Side-chain swaps in a nanobody designed against a Microbulbifer ribosomal subunit interface protein

The starting design was a 120-residue nanobody that met its target, the ribosomal subunit interface protein of Microbulbifer, mainly through CDR2 and CDR3. All structures and binding outcomes described here came from computation, and none was tested experimentally. Numbering is sequential along each chain.

Target sequence, possibly a single domain: MIELEINAENYDLTDDLKKHIEEKFGGLDEYLNTLERARIAVSWEGGENEQSRVSTQVWGPGHQFDASDIDWQAITAIDKAHHKLLKQIRREHSREISERNRR

Starting nanobody: QVQLVETGGGLVQAGGSLRLSCAASGNISSISIMGWFRQAPGKQRELVAAIRRNGTTYYADSVKGRFTISRDNTKGSVYLQMNSLKPEDTAVYYCAAISRRSRSGEFQYWGRGTQVTVSS

Structure prediction before any mutation:
């Protein structure tokens, strides 16, 4: 089970968005069982180019993965960052399986 | 404190055009982003097009080149010109807005929706 931390920076985080983040990032250890912690930061960028920014980190012993993205909608930025993060995690898991099979 | 009212929905033949209008009332100066969502039966609601106060636009891939969003900041209105309509464009269309005061990328204000039906 991943210890999940959600931070908001200049962003009024709703319960629905928190639930979505928990659903996307809370089970990442299902893809690589050494993962222990995740940190998700959501920020609002005002001014001329109003948009949401999402930064994600997940790590455990010997592994750290980072991904970020932006979008007009926060939920879309979260999903895009999650996709980038999961792609990295799956690549590392596949590498570890291949190394075990060489023995 | 912001109310949104859609007009312009209806029945149209495939290949036809419709123009949706959305009027905002209340604290119009607090609106930063306006947009159009649609929801077809059995589908999730999707963002179709959005426009910032400065005129910057977004379009879903499924409507690029066919739909045009525009905005009148003085009136607090947003419009969606829909050309070359297809049966798959059939949905309830919702006007929506983001308030700059809430510091959120989540649409907070929603109209009641207007039905668009495209027949073959």
């Amino acid at each position: 089970m991943i210890e999940l931390e959600i931070n908001a920076e200049n962003y009024d985080l709703t319960d629905d968005l928190k639930k979505h983040i928990e659903e996307k990032f809370g089970g990442l250890d299902e893809y690589l069982n050494t993962l222990e912690r995740a940190r998700i930061a959501v920020s609002w960028e005002g001014g001329e180019n109003e948009q949401s920014r999402v930064s994600t980190q997940v790590w455990g012993p010997g592994h750290q993965f980072d991904a970020s993205d932006i979008d007009w909608q926060a939920i879309t930025a979260i999903d895009k960052a999650h996709h980038k993060l999961l792609k990295q995690i799956r690549r590392e898991h596949s590498r570890e399986i291949s190394e075990r099979n060489r023995r | 404190q912001v109310q949104l009212v859609e007009t312009g929905g209806g029945l149209v033949q495939a290949g036809g055009s419709l123009r949706l209008s959305c009027a905002a009332s209340g604290n119009i100066s607090s609106i930063s982003i306006m947009g159009w969502f649609r929801q077809a039966p059995g589908k999730q609601r999707e963002l179709v097009a959005a426009i910032r106060r400065n005129g910057t636009t977004y379009y879903a891939d499924s409507v690029k080149g066919r739909f045009t969003i525009s905005r009148d900041n003085t009136k607090g209105s947003v419009y969606l010109q829909m050309n070359s309509l297809k049966p798959e464009d059939t949905a309830v269309y919702y006007c929506a807005a983001i308030s700059r005061r809430s510091r959120s990328g989540e649409f907070q204000y929603w109209g009641r929706g207007t039905q668009v039906t495209v027949s073959s």

The nanobody's Ile33, Ala50, Arg52 and Tyr58 gathered around target Trp72, and its framework Leu47 rested against target Gln73. From CDR2, Arg52 and Asn54 hydrogen-bonded to the backbone of the target loop spanning Glu48 to Glu50. From CDR3, Arg103, Gly105 and Glu106 engaged a second target loop, spanning Asn10 to Thr14. Each candidate was made from and compared with the best design so far, called the reference. All swaps were in the nanobody.

The first candidate was p.Arg52Phe + p.Thr56Ile + p.Arg103Pro. Arg52 had lain against target Asn49 and Trp72 and bonded to the Glu50 backbone, while Thr56 had grazed Trp72. Arg103 had hydrogen-bonded to target Asn10 and held Asp12 through both backbone and salt bridge. Predicted affinity fell, and no reliable complex emerged. Removing both arginines probably weakened the hold on both target loops, although the swaps could not be judged separately.

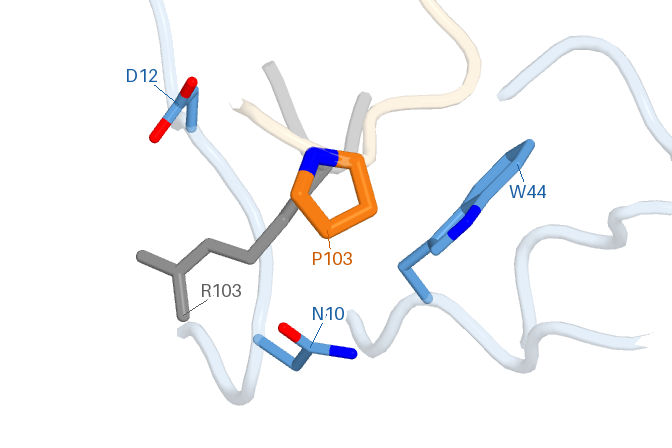
The p.Arg103Pro swap beside target Asn10, Asp12 and Trp44, with the old side chain gray, the new one orange and target residues blue. Here and below, any dashes link polar atoms that lie close in one sampled model; the text counts only contacts that most of the models share.

In p.Arg52Tyr + p.Arg100Glu + p.Ser104Met, Arg52 was again exchanged, along with two CDR3 residues. Arg100 had no steady partner, and Ser104 had brushed target Tyr11, Asp12 and Trp44. The combination was predicted to be deleterious, leaving the binding mode uncertain. A rigid ring may be unable to copy arginine's reach to the target's Glu50 backbone, but the other swaps could also have contributed.

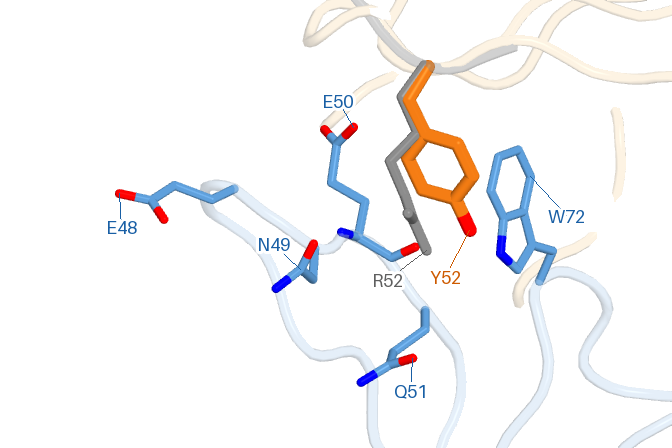
The p.Arg52Tyr swap, laid onto the reference pose, with target Glu48 to Gln51 and Trp72.

Three peripheral residues changed in p.Thr56Phe + p.Thr57Phe + p.Phe107His. Both CDR2 threonines had only skimmed target Trp72, as Phe107 in CDR3 had skimmed Gln73. Predicted affinity dropped, and the nanobody could not be placed with confidence. Such light contacts did not explain the loss.

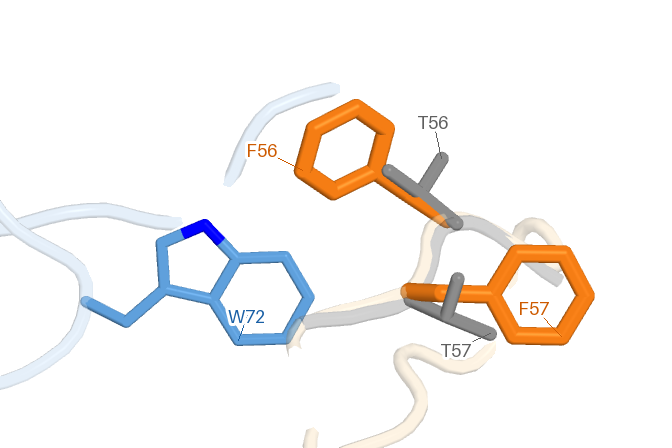
The p.Thr56Phe and p.Thr57Phe swaps, laid onto the reference pose, near target Trp72.

The single swap p.Arg103Tyr replaced the CDR3 residue that bonded to target Asn10 and Asp12. It was predicted to be deleterious and gave no dependable pose. Tyrosine can donate a hydrogen bond but carries no positive charge, so loss of the salt bridge to Asp12 was a likely cause.

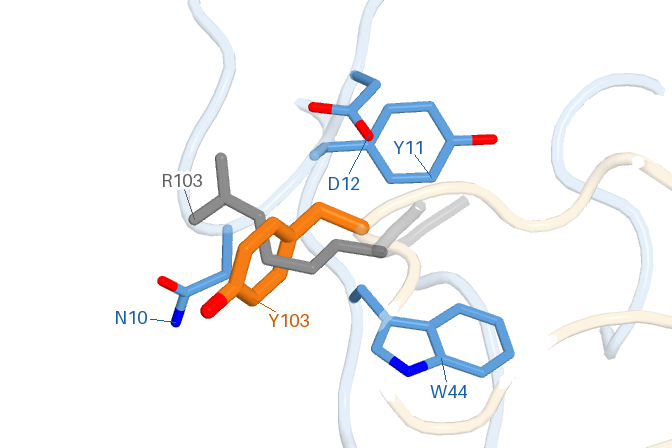
The p.Arg103Tyr swap with target Asn10, Tyr11, Asp12 and Trp44.

With p.Phe107Asn, a small amide took the place of the ring that lightly touched target Gln73. Predicted affinity fell, with no well-defined complex. Since the original contact was faint, the ring may have mattered more for supporting the shape of CDR3.

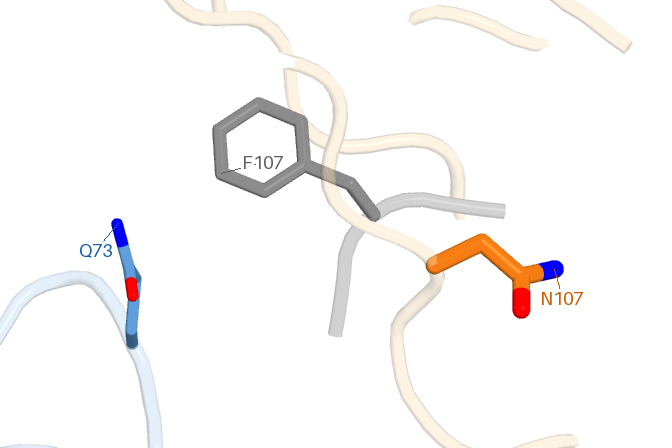
The p.Phe107Asn swap near target Gln73.

Next, p.Glu106Tyr altered a CDR3 glutamate that lay against target Thr14 and hydrogen-bonded to it. The prediction was for lower affinity, and the pose was unresolved. A carboxylate readily accepts a bond from a threonine hydroxyl, an arrangement that the bulkier tyrosine probably could not reproduce.

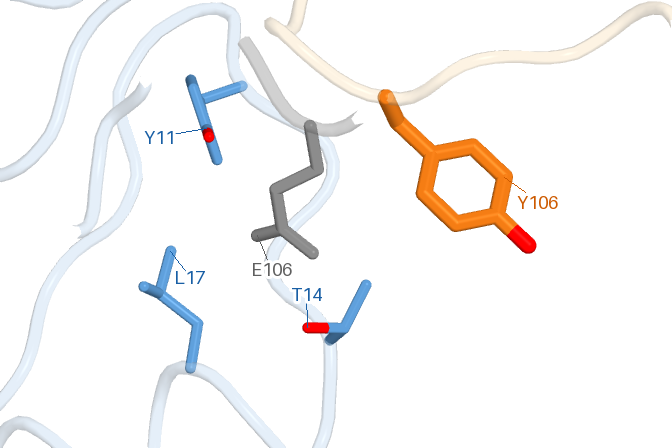
The p.Glu106Tyr swap with target Tyr11, Thr14 and Leu17.

The candidate p.Phe107Glu put a negative charge where the ring had grazed target Gln73. This swap was predicted to be deleterious, and no trustworthy placement was found. Like asparagine, glutamate would lack any support that the aromatic ring gave the loop, and it might also have been repelled by this acidic target.

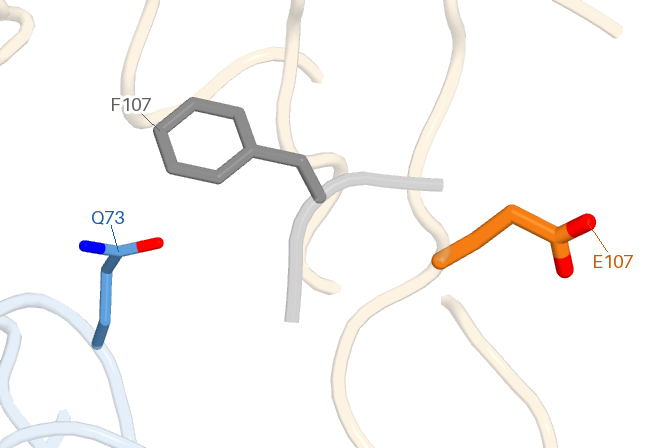
The p.Phe107Glu swap, laid onto the reference pose, near target Gln73.

In CDR2, p.Tyr58Lys exchanged a ring resting against target Trp72 for a flexible, positively charged chain. Predicted affinity rose, and the candidate became the reference. Lys58 still lay along Trp72 and now formed a salt bridge with Asp71 on the adjoining target strand. Nanobody Arg52 gained a hydrogen bond to target Asn49, while Leu47 lost contact with Gln73. Lysine probably suited the site because its hydrocarbon stem could cover the indole while its amine reached the acid.

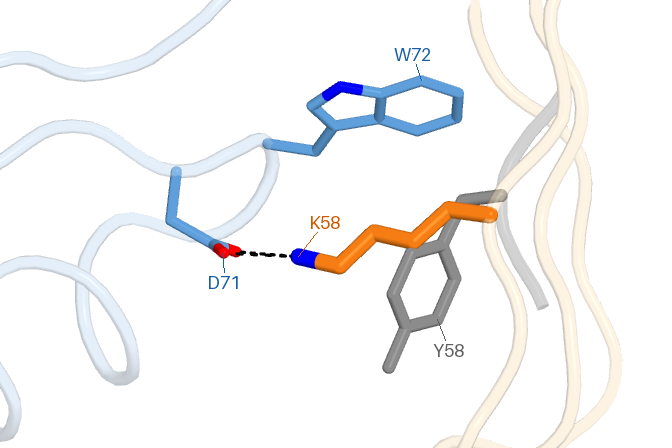
The p.Tyr58Lys swap with target Asp71 and Trp72.

That reference received p.Thr57Phe + p.Ile98Tyr + p.Ser102Leu. Thr57 and CDR3 Ile98 had been at the fringe of target Trp72, and Ser102 had brushed Asp12 and Trp44. Together the swaps were predicted to be deleterious and were not kept. Tyr98 settled against target Trp44, whereas Phe57 and Leu102 made only glancing contacts. Nanobody Ser104 gained a backbone hydrogen bond to target Tyr11, and Glu106 no longer nestled against Thr14. These mixed changes offered no clear explanation.

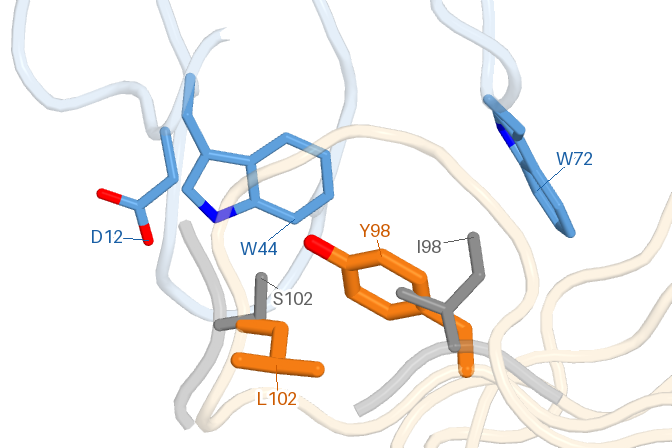
The p.Ile98Tyr and p.Ser102Leu swaps with target Asp12, Trp44 and Trp72.

The candidate p.Ser32Gly + p.Thr57Phe + p.Ile98Tyr repeated the two swaps near target Trp72 but left Ser102 alone. It also removed CDR1 Ser32, which hydrogen-bonded to target Glu50 in the reference. Predicted affinity rose sharply, and all three swaps were carried forward. Tyr98 lay against Trp44 and now also bonded to the Trp72 backbone, while Gly32 and Phe57 had little contact with the target. Nanobody Ile33 met target Glu50 and Glu106 bonded to Tyr11, although the Arg52 bond to Asn49 and the close fit of Glu106 against Thr14 were lost. The contrast with the previous candidate suggested that Gly32 helped, that Leu102 hindered, or both. Tyrosine's ring and hydroxyl looked well matched to the site, but its contribution was not isolated.

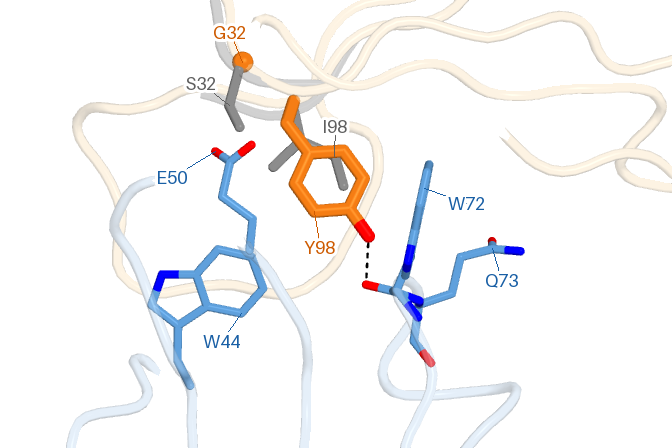
The p.Ile98Tyr and p.Ser32Gly swaps with target Trp44, Glu50, Trp72 and Gln73.

Three CDR3 residues changed in p.Ser99Asp + p.Ser104Val + p.Gln108Val. Ser99 and Gln108 had no persistent target contact, and Ser104 had skimmed target Tyr11 and Trp44. The set was predicted to be beneficial and became the reference. Val104 fitted against target Asp12 and Thr14, while Asp99 and Val108 remained without steady partners. Nanobody Arg103 gained contact with target Tyr11, and Glu106 traded its bond to Tyr11 for bonds to Gln73 and the Ala74 backbone. Valine may have filled a small gap, though the other swaps could have helped by shaping the loop.

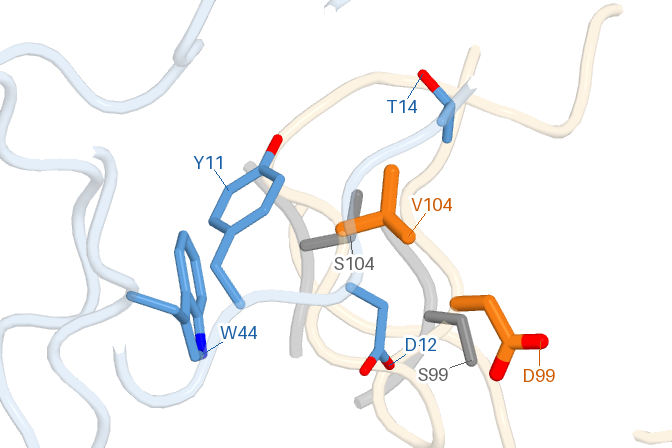
The p.Ser104Val and p.Ser99Asp swaps with target Tyr11, Asp12, Thr14 and Trp44.

The next candidate was p.Phe57Leu + p.Arg103Gly + p.Gly105Lys. Phe57 had grazed target Trp72, and Arg103 had spanned Asn10, Tyr11, Asp12 and Trp44. Gly105 had bonded through its backbone to target Tyr11 and Ala74. Predicted affinity declined. Leu57 stayed marginal, and Gly103 retained only a backbone link to Asp12. Lys105 kept the Tyr11 bond and leaned on Tyr11 and Trp44, but lost Ala74. Nanobody Glu106 also returned to Tyr11, releasing its bonds to Gln73 and Ala74. The new packing apparently did not repay the lost salt bridge and hydrogen bonds.

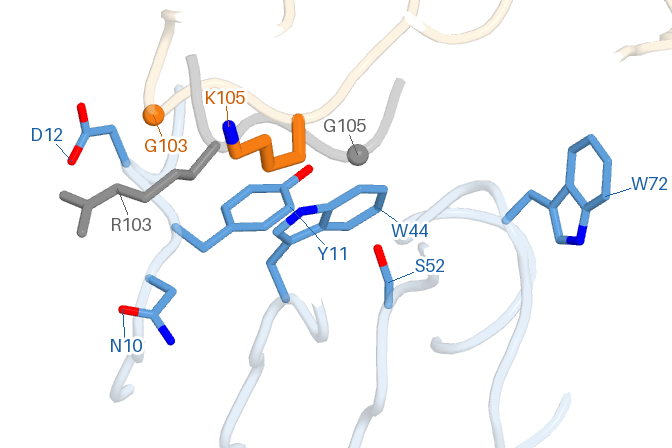
The p.Arg103Gly and p.Gly105Lys swaps with target Asn10 to Asp12, Trp44, Ser52 and Trp72.

In p.Asn54Arg + p.Arg103Ser + p.Gly105Trp, the same two CDR3 positions changed along with Asn54, which bonded to the target's Glu48 backbone. This combination was predicted to be deleterious. Arg54 preserved that bond and added packing against Glu48. Trp105 lay against target Tyr11 and Trp44 and bonded to the Asn10 backbone, but the Ala74 link disappeared. Ser103 made no salt bridge, and nanobody Val104 lost its fit against target Asp12 and Thr14. Added bulk at 105 seemed a poor substitute for the original polar network.

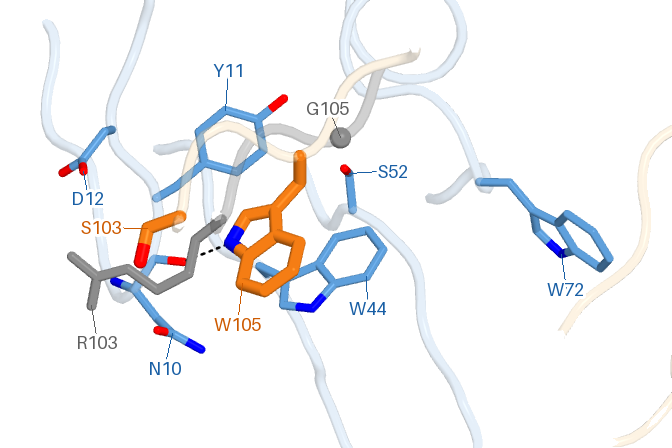
The p.Arg103Ser and p.Gly105Trp swaps with target Asn10 to Asp12, Trp44, Ser52 and Trp72.

The swap p.Phe107Leu kept a hydrophobic residue at a position that now rested firmly against target Gln73. Predicted affinity fell steeply, and no credible pose remained. Taken with the asparagine and glutamate results, this suggested that the site needed the size or flat face of phenylalanine, and that hydrophobicity alone was insufficient.

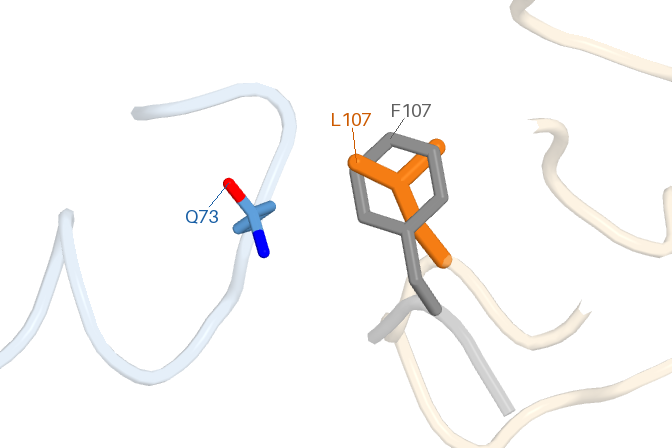
The p.Phe107Leu swap near target Gln73.

In p.Thr56Gln + p.Tyr98Thr + p.Ser102Arg, Thr56 and Ser102 had made only light contact, with target Trp72 and Asp12 respectively. Tyr98 had lain against Trp44 and bonded to the backbone of Trp72 and Gln73. The candidate was predicted to be strongly deleterious. Gln56 gained packing against Trp72, but Thr98 merely brushed Glu50, and Arg102 scarcely reached Trp44. Nanobody Asn54 lost its bond to target Glu48, and Arg103 and Val104 lost some packing. Threonine's inability to span the tyrosine's site was a plausible cause, although enlarging residue 102 may also have cost something.

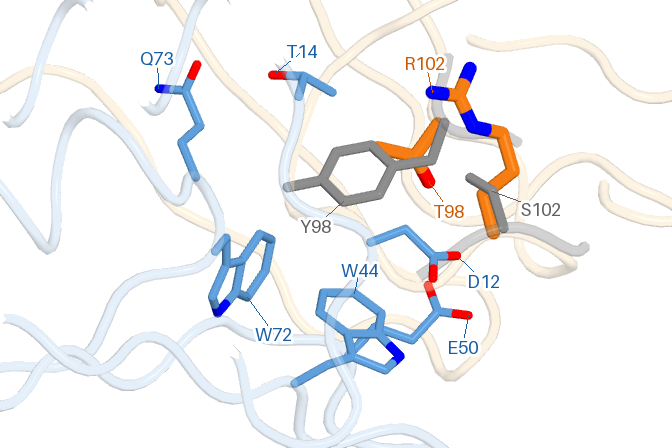
The p.Tyr98Thr and p.Ser102Arg swaps with target Asp12, Thr14, Trp44, Glu50, Trp72 and Gln73.

The CDR2 candidate p.Ala50Asn + p.Arg52Gly + p.Lys58Ser changed three residues that lined target Trp72. Arg52 had also held the target's Asn49 and Glu50, and Lys58 had paired with Asp71. A large fall in predicted affinity followed, with no reliable model of the complex. The swaps probably stripped both the cover from the tryptophan and the positive charges from an acidic patch.

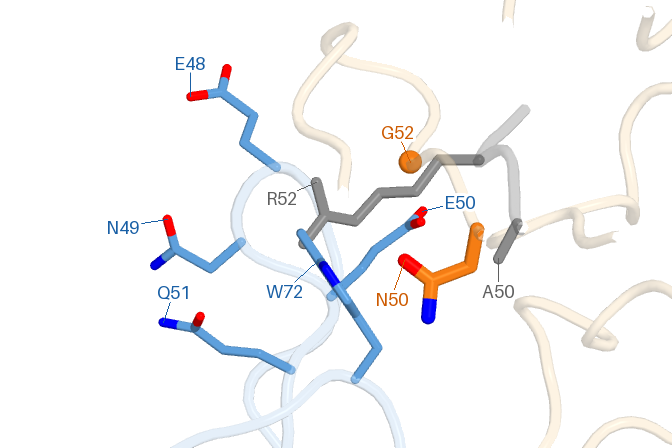
The p.Arg52Gly and p.Ala50Asn swaps with target Glu48 to Gln51 and Trp72.

On its own, p.Gly105Glu added an acidic side chain to the residue whose backbone bridged target Tyr11 and Ala74. It was predicted to be highly deleterious, and the pose became indeterminate. The close backbone approach likely left little room for a side chain, and a partly buried charge would have added to the cost.

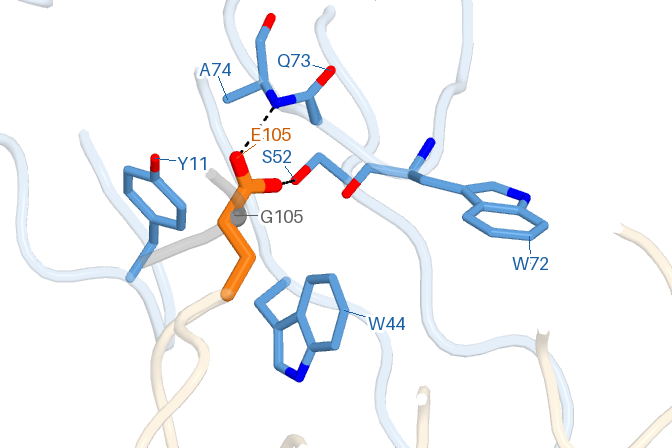
The p.Gly105Glu swap with target Tyr11, Trp44, Ser52 and Trp72 to Ala74.

The swap p.Gly105Leu placed an uncharged side chain on the same bridge between target Tyr11 and Ala74. Predicted affinity dropped markedly. Leu105 pressed against Tyr11 and Trp44, but the backbone bonds made by glycine were gone. Nanobody Glu106 gained a bond to Tyr11, while Arg103 lost its Asn10 bond, part of its backbone bonding to Asp12 and its contact with Trp44. As with lysine and tryptophan, the side chain appeared to prevent the close approach to Ala74.

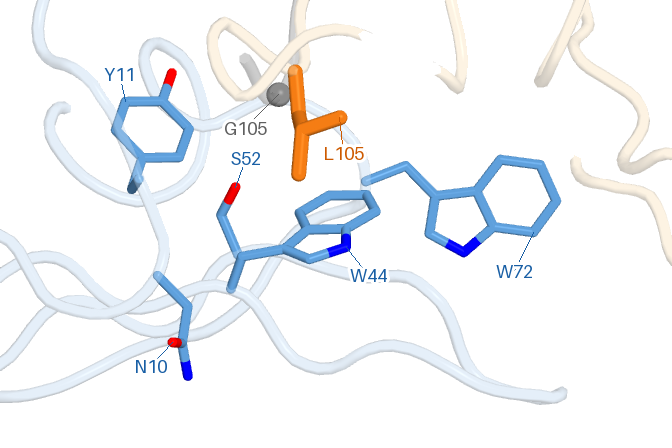
The p.Gly105Leu swap with target Asn10, Tyr11, Trp44, Ser52 and Trp72.

The candidate p.Phe57Met + p.Arg103Tyr + p.Glu106Gln changed the ring that grazed target Trp72 and the arginine that held Asn10 and Asp12. It also neutralized Glu106, which bonded to target Gln73 and the backbone of Ala74 and Ile75. The predicted effect was severely deleterious. Met57 remained peripheral, and Tyr103 kept much of the packing but neither the salt bridge nor the Asn10 bond. Gln106 only skimmed Thr14. Nanobody Thr56 gained contact with Trp72, and the backbone bond to Tyr11 passed from Gly105 to Val104. Both charges probably mattered, since glutamate is well suited to the backbone amides at the start of the target's Ala74 helix.

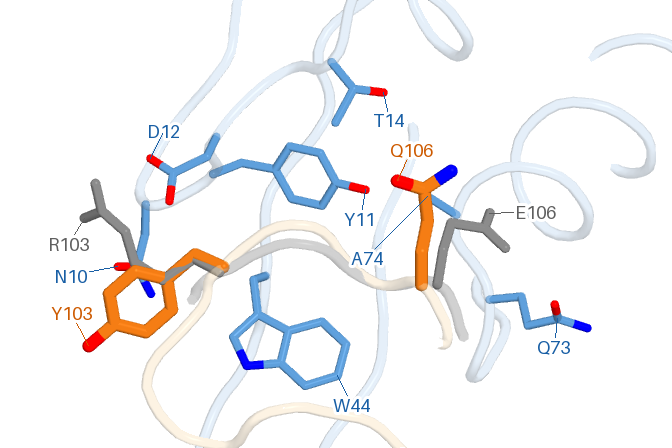
The p.Arg103Tyr and p.Glu106Gln swaps with target Asn10 to Asp12, Thr14, Trp44, Gln73 and Ala74.

The best design overall was therefore p.Ser32Gly + p.Thr57Phe + p.Tyr58Lys + p.Ile98Tyr + p.Ser99Asp + p.Ser104Val + p.Gln108Val. Its predicted affinity was far above that of the start, and its interface was modelled with confidence.

Final nanobody: QVQLVETGGGLVQAGGSLRLSCAASGNISSIGIMGWFRQAPGKQRELVAAIRRNGTFKYADSVKGRFTISRDNTKGSVYLQMNSLKPEDTAVYYCAAYDRRSRVGEFVYWGRGTQVTVSS

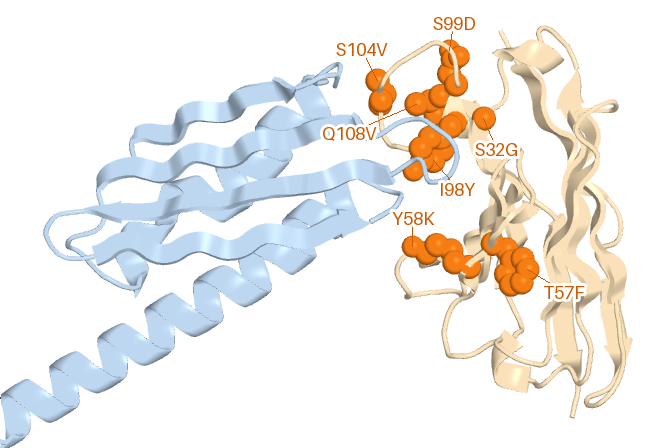
The whole final complex, with the target pale blue, the nanobody pale orange and the side chains that differ from the start as orange spheres.

Around target Trp72, the predictions favored a lining of nanobody Ile33, Ala50, Arg52 and Lys58, with long positive side chains reaching the target's Glu50 backbone and Asp71. In CDR3, they favored arginine at 103 for target Asn10 and Asp12, glycine at 105 between Tyr11 and Ala74, glutamate at 106 at the start of the helix, and phenylalanine at 107 against Gln73. Tyrosine at 98 beside target Trp44 and a compact valine at 104 beside Asp12 and Thr14 also belonged to the favored interface, though neither was tested alone, and the same caution applied to Arg52. The predictions argued against removing the charges at 103 and 106, adding a side chain at 105, or shrinking the ring at 107. Extra hydrophobic contact was generally not favored when it came at the expense of salt bridges and backbone hydrogen bonds.